Mutating a nanobody against the acid stress chaperone HdeA

The surface of bacterial HdeA that this nanobody comes to cover is made of helices and the loops beside them, with hydrophobic side chains lying among lysines and aspartates. All structures and binding outcomes here are computed from models of the complex, not measured.

The target sequence is: MKYLIMLLSLAALSLPAAAADQNSADEMEIFTDNAENCIHFAGEWDVSLPADQKKDIKKALDETCPPAKEQQKVLREKYRNDPDMLAKINEFDLGQ

The starting nanobody, a 125-residue VHH, is: QVQLQESGGGLVQAGGSLRLSCAASGRTSSIQNMGWYRQAPGKEREFVATINRGGSTNYADSVKGRFTISRDNAKNTVYLQMNSLKPEDTAVYYCAATTIEFDDGGITATFEDYWGQGTQVTVSS

Folding the sequences together gives this model.
């Protein structure tokens, strides 16, 4: 039964729940990494640091904070009816 | 756009205590870090203590165990509790804050540093 085997193969490839779970884990990991780095580098800033250290911190902030803030906005909307996910997303205070 | 006002300085005997306050006003929601710095006569300004938005603190070695920084986010106020004061703690104490704002149309952070006018602390023998 060639068509039955192909249908089973297509059904296995068409398991959107498993793919959606995997995509959700990936996007949360990317967001969490950016958010943790954003908070870390923001906390390293000190008014008295030398200009070259301030420049390095600013570069790290520019690479992590804008992506994290945008990802947080998107994830809050995606999971607006999921209190457990919202708690994880809102754990990070990225400012305005 | 941020204004800082220190208070609580004064004259105290060695071994005594003082509590400094720094009230922030203006665009305070962008404040990421606040801290205390001091300048003794004839010396450069030196770091004393900082506290970030998440509440993590850092201290100069010369004040560890004697000074405590804390923050009241509802009042936008930072405190420096100074115990076991020594004559070498005599200085003008400055509050400082850093704001971080991101360009809504771009992807870059803008930092602004703000300083208070200072409050004198004098520790007599």
């Amino acid at each position: 039964m060639k068509y039955l085997i192909m249908l089973l193969s297509l059904a296995a490839l068409s398991l959107p729940a498993a793919a959606a779970d995997q995509n959700s884990a990936d996007e949360m990991e990317i967001f969490t990494d950016n958010a943790e780095n954003c908070i870390h580098f923001a906390g390293e800033w000190d008014v008295s640091l030398p200009a070259d250290q301030k420049k390095d911190i600013k570069k790290a902030l520019d690479e992590t904070c804008p992506p994290a803030k945008e990802q947080q906005k998107v994830l809050r909307e995606k999971y607006r009816n999921d209190p457990d996910m919202l708690a994880k997303i809102n754990e990070f205070d990225l400012g305005q | 756009q941020v204004q800082l006002q220190e208070s609580g300085g004064g004259l105290v005997q060695a071994g005594g205590s003082l509590r400094l306050s720094c009230a922030a006003s203006g665009r305070t929601s962008s404040i990421q870090n606040m801290g205390w710095y001091r300048q003794a006569p004839g010396k450069e300004r030196e770091f004393v203590a900082t506290i970030n938005r998440g509440g993590s603190t850092n201290y100069a070695d010369s004040v560890k165990g004697r000074f405590t920084i804390s923050r009241d986010n509802a009042k936008n106020t930072v405190y420096l509790q100074m115990n076991s004061l020594k004559p070498e703690d005599t200085a003008v104490y400055y509050c400082a804050a850093t704001t971080i704002e991101f360009d809504d149309g771009g992807i870059t952070a803008t930092f602004e540093d703000y300083w208070g006018q200072g409050t004198q602390v004098t520790v007599s023998s």

Numbering runs sequentially along each chain, without an antibody scheme. Each candidate is made from the parent sequence, meaning the best design so far. The starting nanobody cannot be placed reliably on HdeA, so we begin without contacts to interpret.

1. With N33E in CDR1 and I107S in CDR3, predicted binding deteriorates relative to the parent sequence. One mutation adds a negative charge and the other removes a hydrophobic side chain. Neither design has a dependable binding mode, and we cannot apportion the loss between the mutations. Both are dropped.

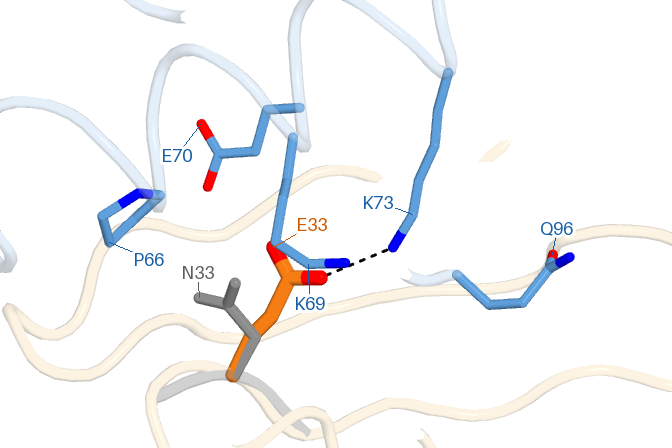
N33E, with the old binder laid onto the new pose, shows the old side chain in gray, the new in orange, and target residues including Pro66, Lys69 and Lys73 in blue. These views use one predicted model apiece and draw its polar contacts as dashes; only those that persist from model to model count as bonds in the text.

2. With R53N in CDR2, the nanobody is expected to bind less tightly. A long, positively charged side chain becomes a short neutral amide, but the placement remains too uncertain to say what is lost. Arg53 stays.

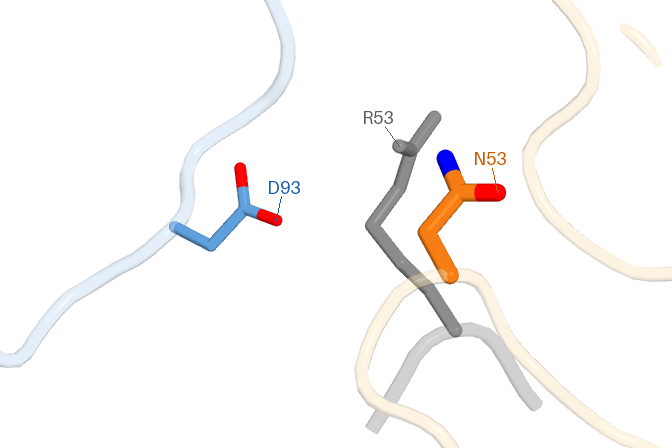
R53N is shown beside target Asp93.

3. The Q32K candidate, altered in CDR1, is predicted to perform worse than the parent sequence. It adds a positive charge, again with no trustworthy contacts to explain the result, and is set aside.

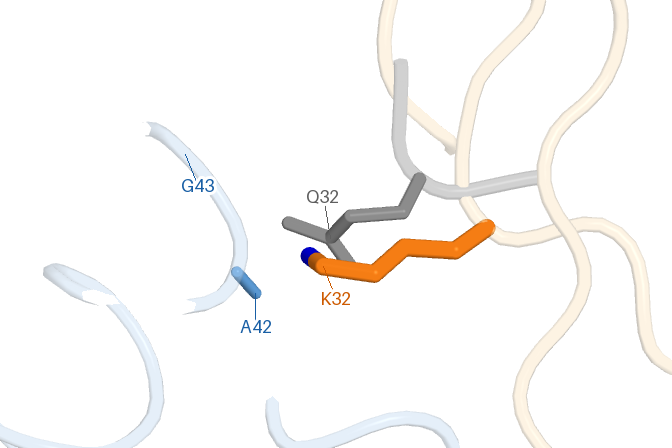
Q32K is shown with target Ala42 and Gly43.

4. The N52K candidate, altered in CDR2, is modelled as about as good a binder as the parent sequence. The lysine does not settle the nanobody into a credible orientation, so Asn52 is retained.

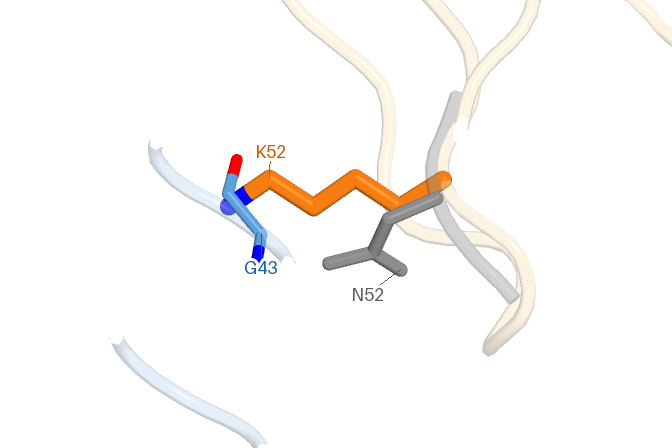
N52K is shown near target Gly43.

5. For T108F and A109Y together in CDR3, computed binding weakens. Two small residues become aromatic, yet the extra bulk yields no convincing complex, leaving the cause unclear. Neither mutation is kept.

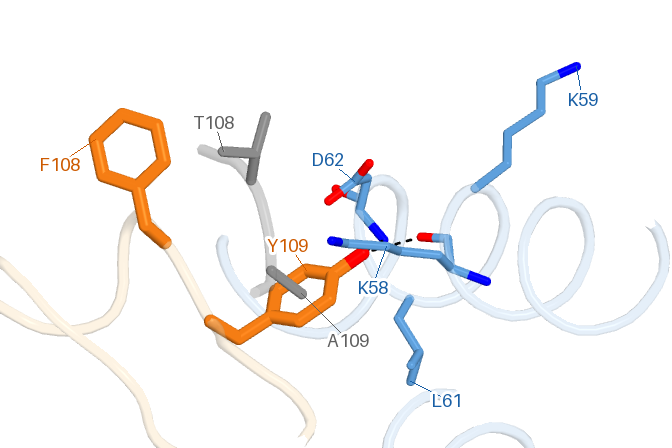
T108F and A109Y are shown with target Lys58, Lys59, Leu61 and Asp62.

6. With F111I in CDR3, the nanobody is expected to bind far more tightly. We now have an interpretable complex, in which Ile111 nestles against target Trp45, Lys58 and Leu61. An indole, a leucine and the aliphatic stem of a lysine make a good setting for a hydrophobic residue. Since phenylalanine is hydrophobic too, the difference probably lies in the fit of the smaller, branched side chain. This candidate becomes the parent sequence.

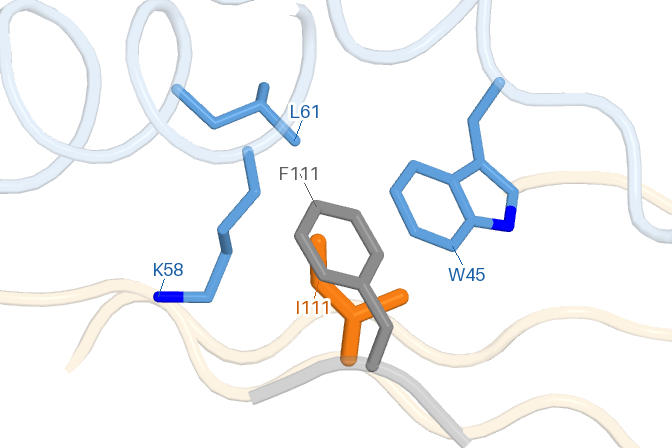
F111I is shown among target Trp45, Lys58 and Leu61.

7. The candidate carrying I107V and T108P in CDR3 performs worse in the prediction. Ile107 grazes target Asp62 and Pro66, whereas valine brushes only Pro66. Thr108 rests against target Asp62, whereas proline only skims that residue and Lys58. The backbone hydrogen bond from binder Phe102 to target Lys69 also disappears. Proline may distort the loop, though its effect is not isolated here. Both mutations are discarded.

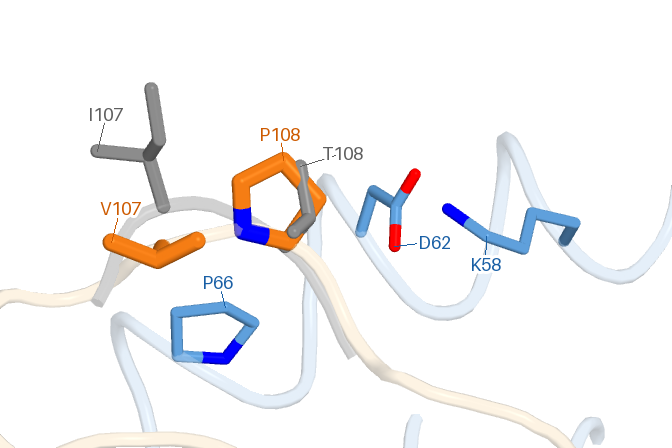
I107V and T108P are shown with target Lys58, Asp62 and Pro66.

8. The T98F candidate is modelled as a far worse binder than the parent sequence. Thr98, early in CDR3, lies against target Trp45. Phenylalanine keeps that contact and reaches target Val47 as well, but binder Phe102 loses its backbone hydrogen bond to target Lys69. Accommodating the ring plausibly displaces the rest of the loop, and threonine stays.

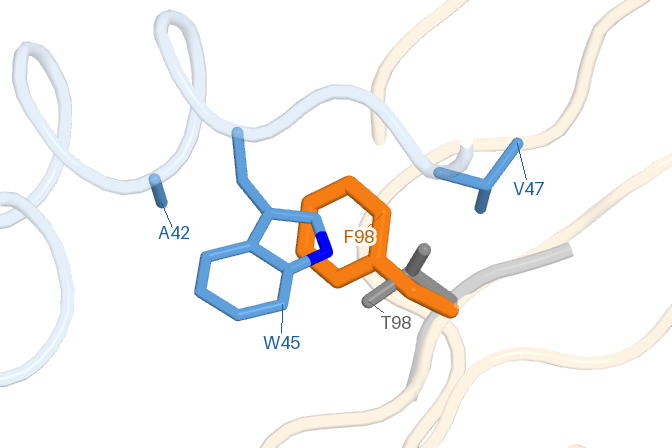
T98F is shown with target Ala42, Trp45 and Val47.

9. For I107T, predicted binding is essentially unchanged. Both side chains make only glancing contact with target Asp62 and Pro66, which may be why a polar replacement costs so little. The parent sequence keeps Ile107.

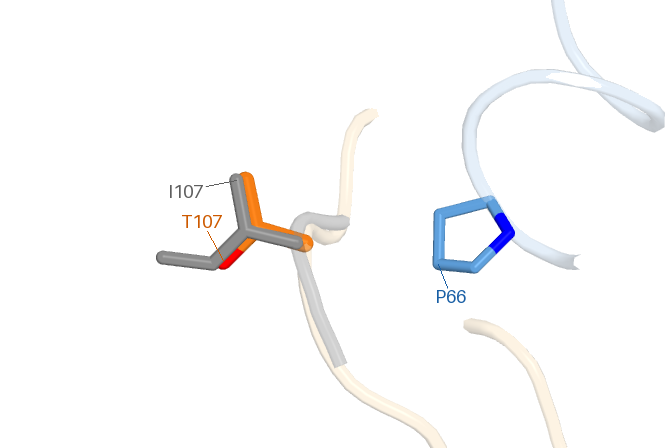
I107T is shown beside target Pro66.

10. With G106A in CDR3, the nanobody is expected to bind about as tightly as before. Glycine and alanine each just reach target Pro66, so the added methyl group seems to find little to bury or collide with. It is not carried forward.

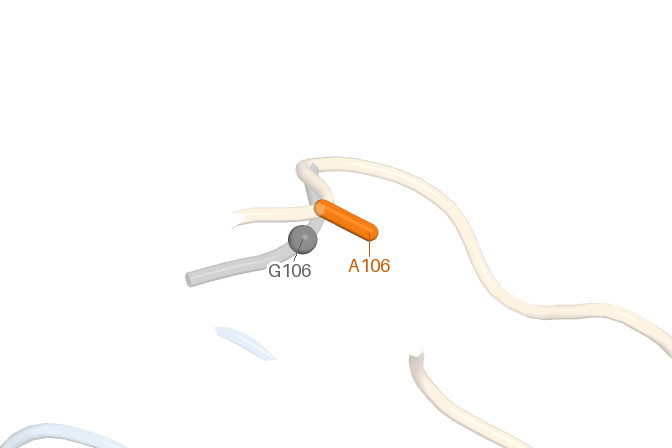
G106A is shown with no target residue close enough to be drawn.

11. The F102Y candidate, altered in CDR3, is predicted to outperform the parent sequence. Phe102 sits against target Cys38, Cys65 and Lys69, with a backbone hydrogen bond to the lysine. Tyrosine lies against target Cys65, Pro66 and Lys69, and hydrogen-bonds to Asp62 and to the backbones of Leu61 and Asp62. Elsewhere, binder Thr108 and Ile111 lose their packing with target Asp62 and Leu61 respectively, and binder Ala109 loses its backbone bond to target Lys58. A ring that can both pack and hydrogen-bond apparently outweighs those losses. This is the new parent sequence.

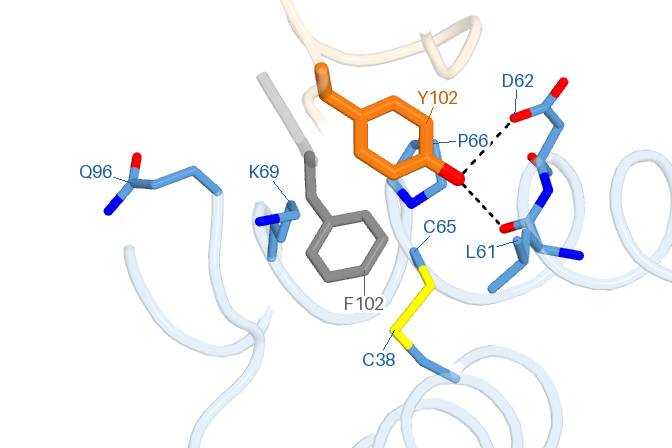
F102Y is shown with target residues including Leu61, Asp62, Cys65, Pro66 and Lys69.

12. The candidate with I100L and A109V in CDR3 is modelled as a better binder. Position 100 trades contact with target Ala42 for Leu61. Val109 keeps alanine's backbone hydrogen bond to target Asp62, regains the one to Lys58, and leans on Lys58 and Pro66. Binder Thr108 returns to target Asp62, while binder Tyr102 exchanges its bonds to target Leu61 and Asp62 for packing against Leu94 and a bond to that residue's backbone. The loop seems better seated overall, although neither mutation can take the credit alone. Both enter the parent sequence.

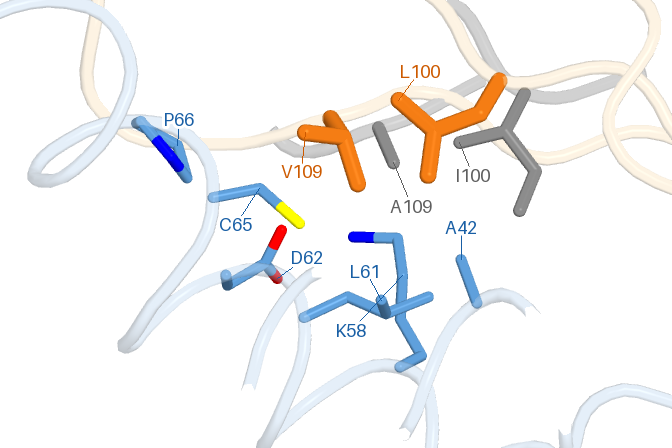
I100L and A109V are shown with target residues including Ala42, Lys58, Leu61, Asp62 and Pro66.

13. For I111L, computed binding holds roughly level. Leucine retains the contacts with target Trp45 and Lys58 and adds Leu61. Binder Thr98 gains a hydrogen bond to target Trp45, but binder Val109 stops packing against target Lys58. These changes appear to cancel, and Ile111 remains.

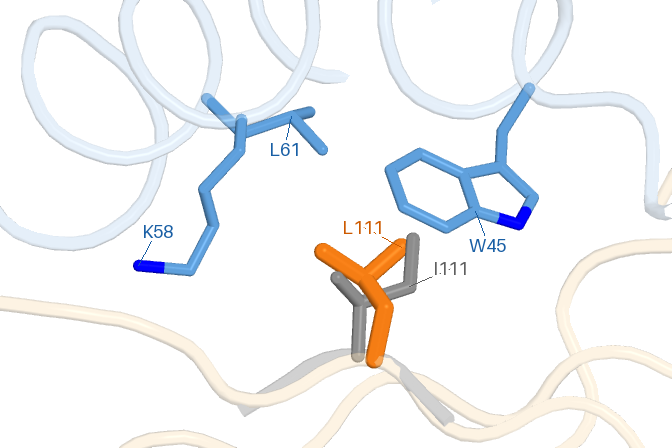
I111L is shown among target Trp45, Lys58 and Leu61.

14. With Y102E, the nanobody is expected to bind far less tightly. Tyrosine contacts target Cys65, Pro66, Lys69, Leu94 and Gln96, spanning the helix and the C-terminal tail. Glutamate keeps only Pro66 and Lys69, loses the bond to the Leu94 backbone, and makes no salt bridge with the lysine. The broad ring surface is probably what it cannot replace. Tyr102 stays.

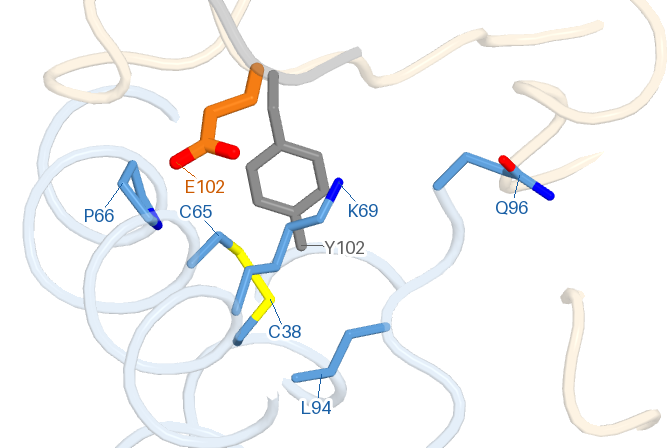
Y102E is shown with target residues including Cys65, Pro66, Lys69, Leu94 and Gln96.

15. The I111W candidate performs far worse than the parent sequence in the prediction. Tryptophan adds target Ala42 and Leu61 to the existing Trp45 and Lys58 contacts. However, binder Tyr102, Thr108 and Val109 lose their packing against target Leu94, Asp62 and Lys58 respectively. Taken with the original phenylalanine, this suggests that an aromatic ring here is too bulky for the loop to seat properly. The mutation is dropped.

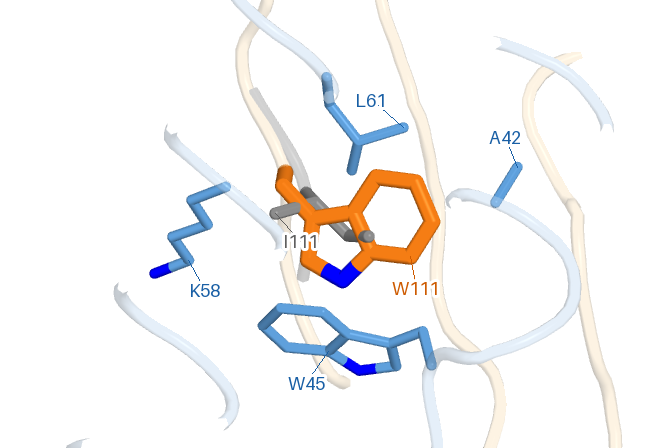
I111W is shown with target Ala42, Trp45, Lys58 and Leu61.

16. The D113Y candidate, altered late in CDR3, is modelled as a far worse binder. Asp113 touches target Trp45 and Val47, hydrogen-bonds to Trp45 and forms a salt bridge with target Lys54. Tyrosine keeps the packing but replaces those polar interactions with a bond to the Val47 backbone. Binder Tyr37, Ala96 and Thr98 lose their packing with target Ser48, Val47 and Trp45, while binder Gln32 and Asn33 gain bonds to the backbones of target Asp93 and Gly43. Lost charge and added bulk may both shift the nanobody. Asp113 is retained.

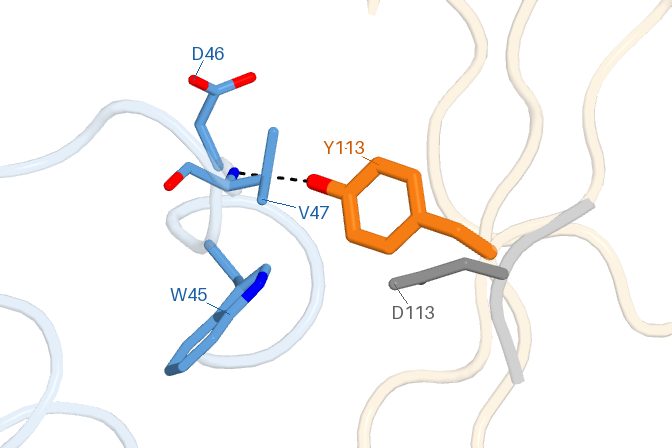
D113Y, with the old binder laid onto the new pose, is shown with target Trp45, Asp46 and Val47.

The best design is candidate 12, which carries I100L, F102Y, A109V and F111I. Its interface is confidently modelled, and its predicted binding is far better than that of the starting nanobody.

Its sequence is: QVQLQESGGGLVQAGGSLRLSCAASGRTSSIQNMGWYRQAPGKEREFVATINRGGSTNYADSVKGRFTISRDNAKNTVYLQMNSLKPEDTAVYYCAATTLEYDDGGITVTIEDYWGQGTQVTVSS

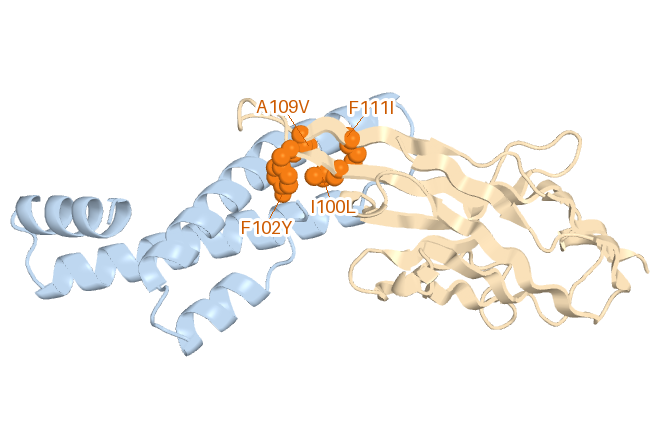
The whole final complex shows HdeA in pale blue and the nanobody in pale orange, with side chains that differ from the start as orange spheres.

Against HdeA, the predictions favor an interface carried mainly by CDR3. They prefer a medium aliphatic residue, isoleucine or leucine, at binder position 111 against target Trp45 and Lys58. They also favor tyrosine at 102, between target Pro66 and Leu94, a compact threonine at 98 beside target Trp45, and aspartate at 113 opposite target Lys54. Binder Leu100 and Val109 are favored as a pair, while positions 106 and 107 lie at the margin and tolerate the modest single mutations tried.

Outside CDR3, binder Asn33 bonds to the backbones of target Ala42 and Trp45, and binder Arg53 forms a salt bridge with target Asp93. Framework Tyr37 and Trp115 cover target Val47, although their contribution is untested.

The predictions argue against aromatic bulk at 98, 111 and 113 and against glutamate at 102, and less certainly against proline at 108. At 98 and 111 the larger side chains touch more of the target yet weaken predicted binding, so the favored residue appears to be the one that lets the rest of the loop keep its contacts.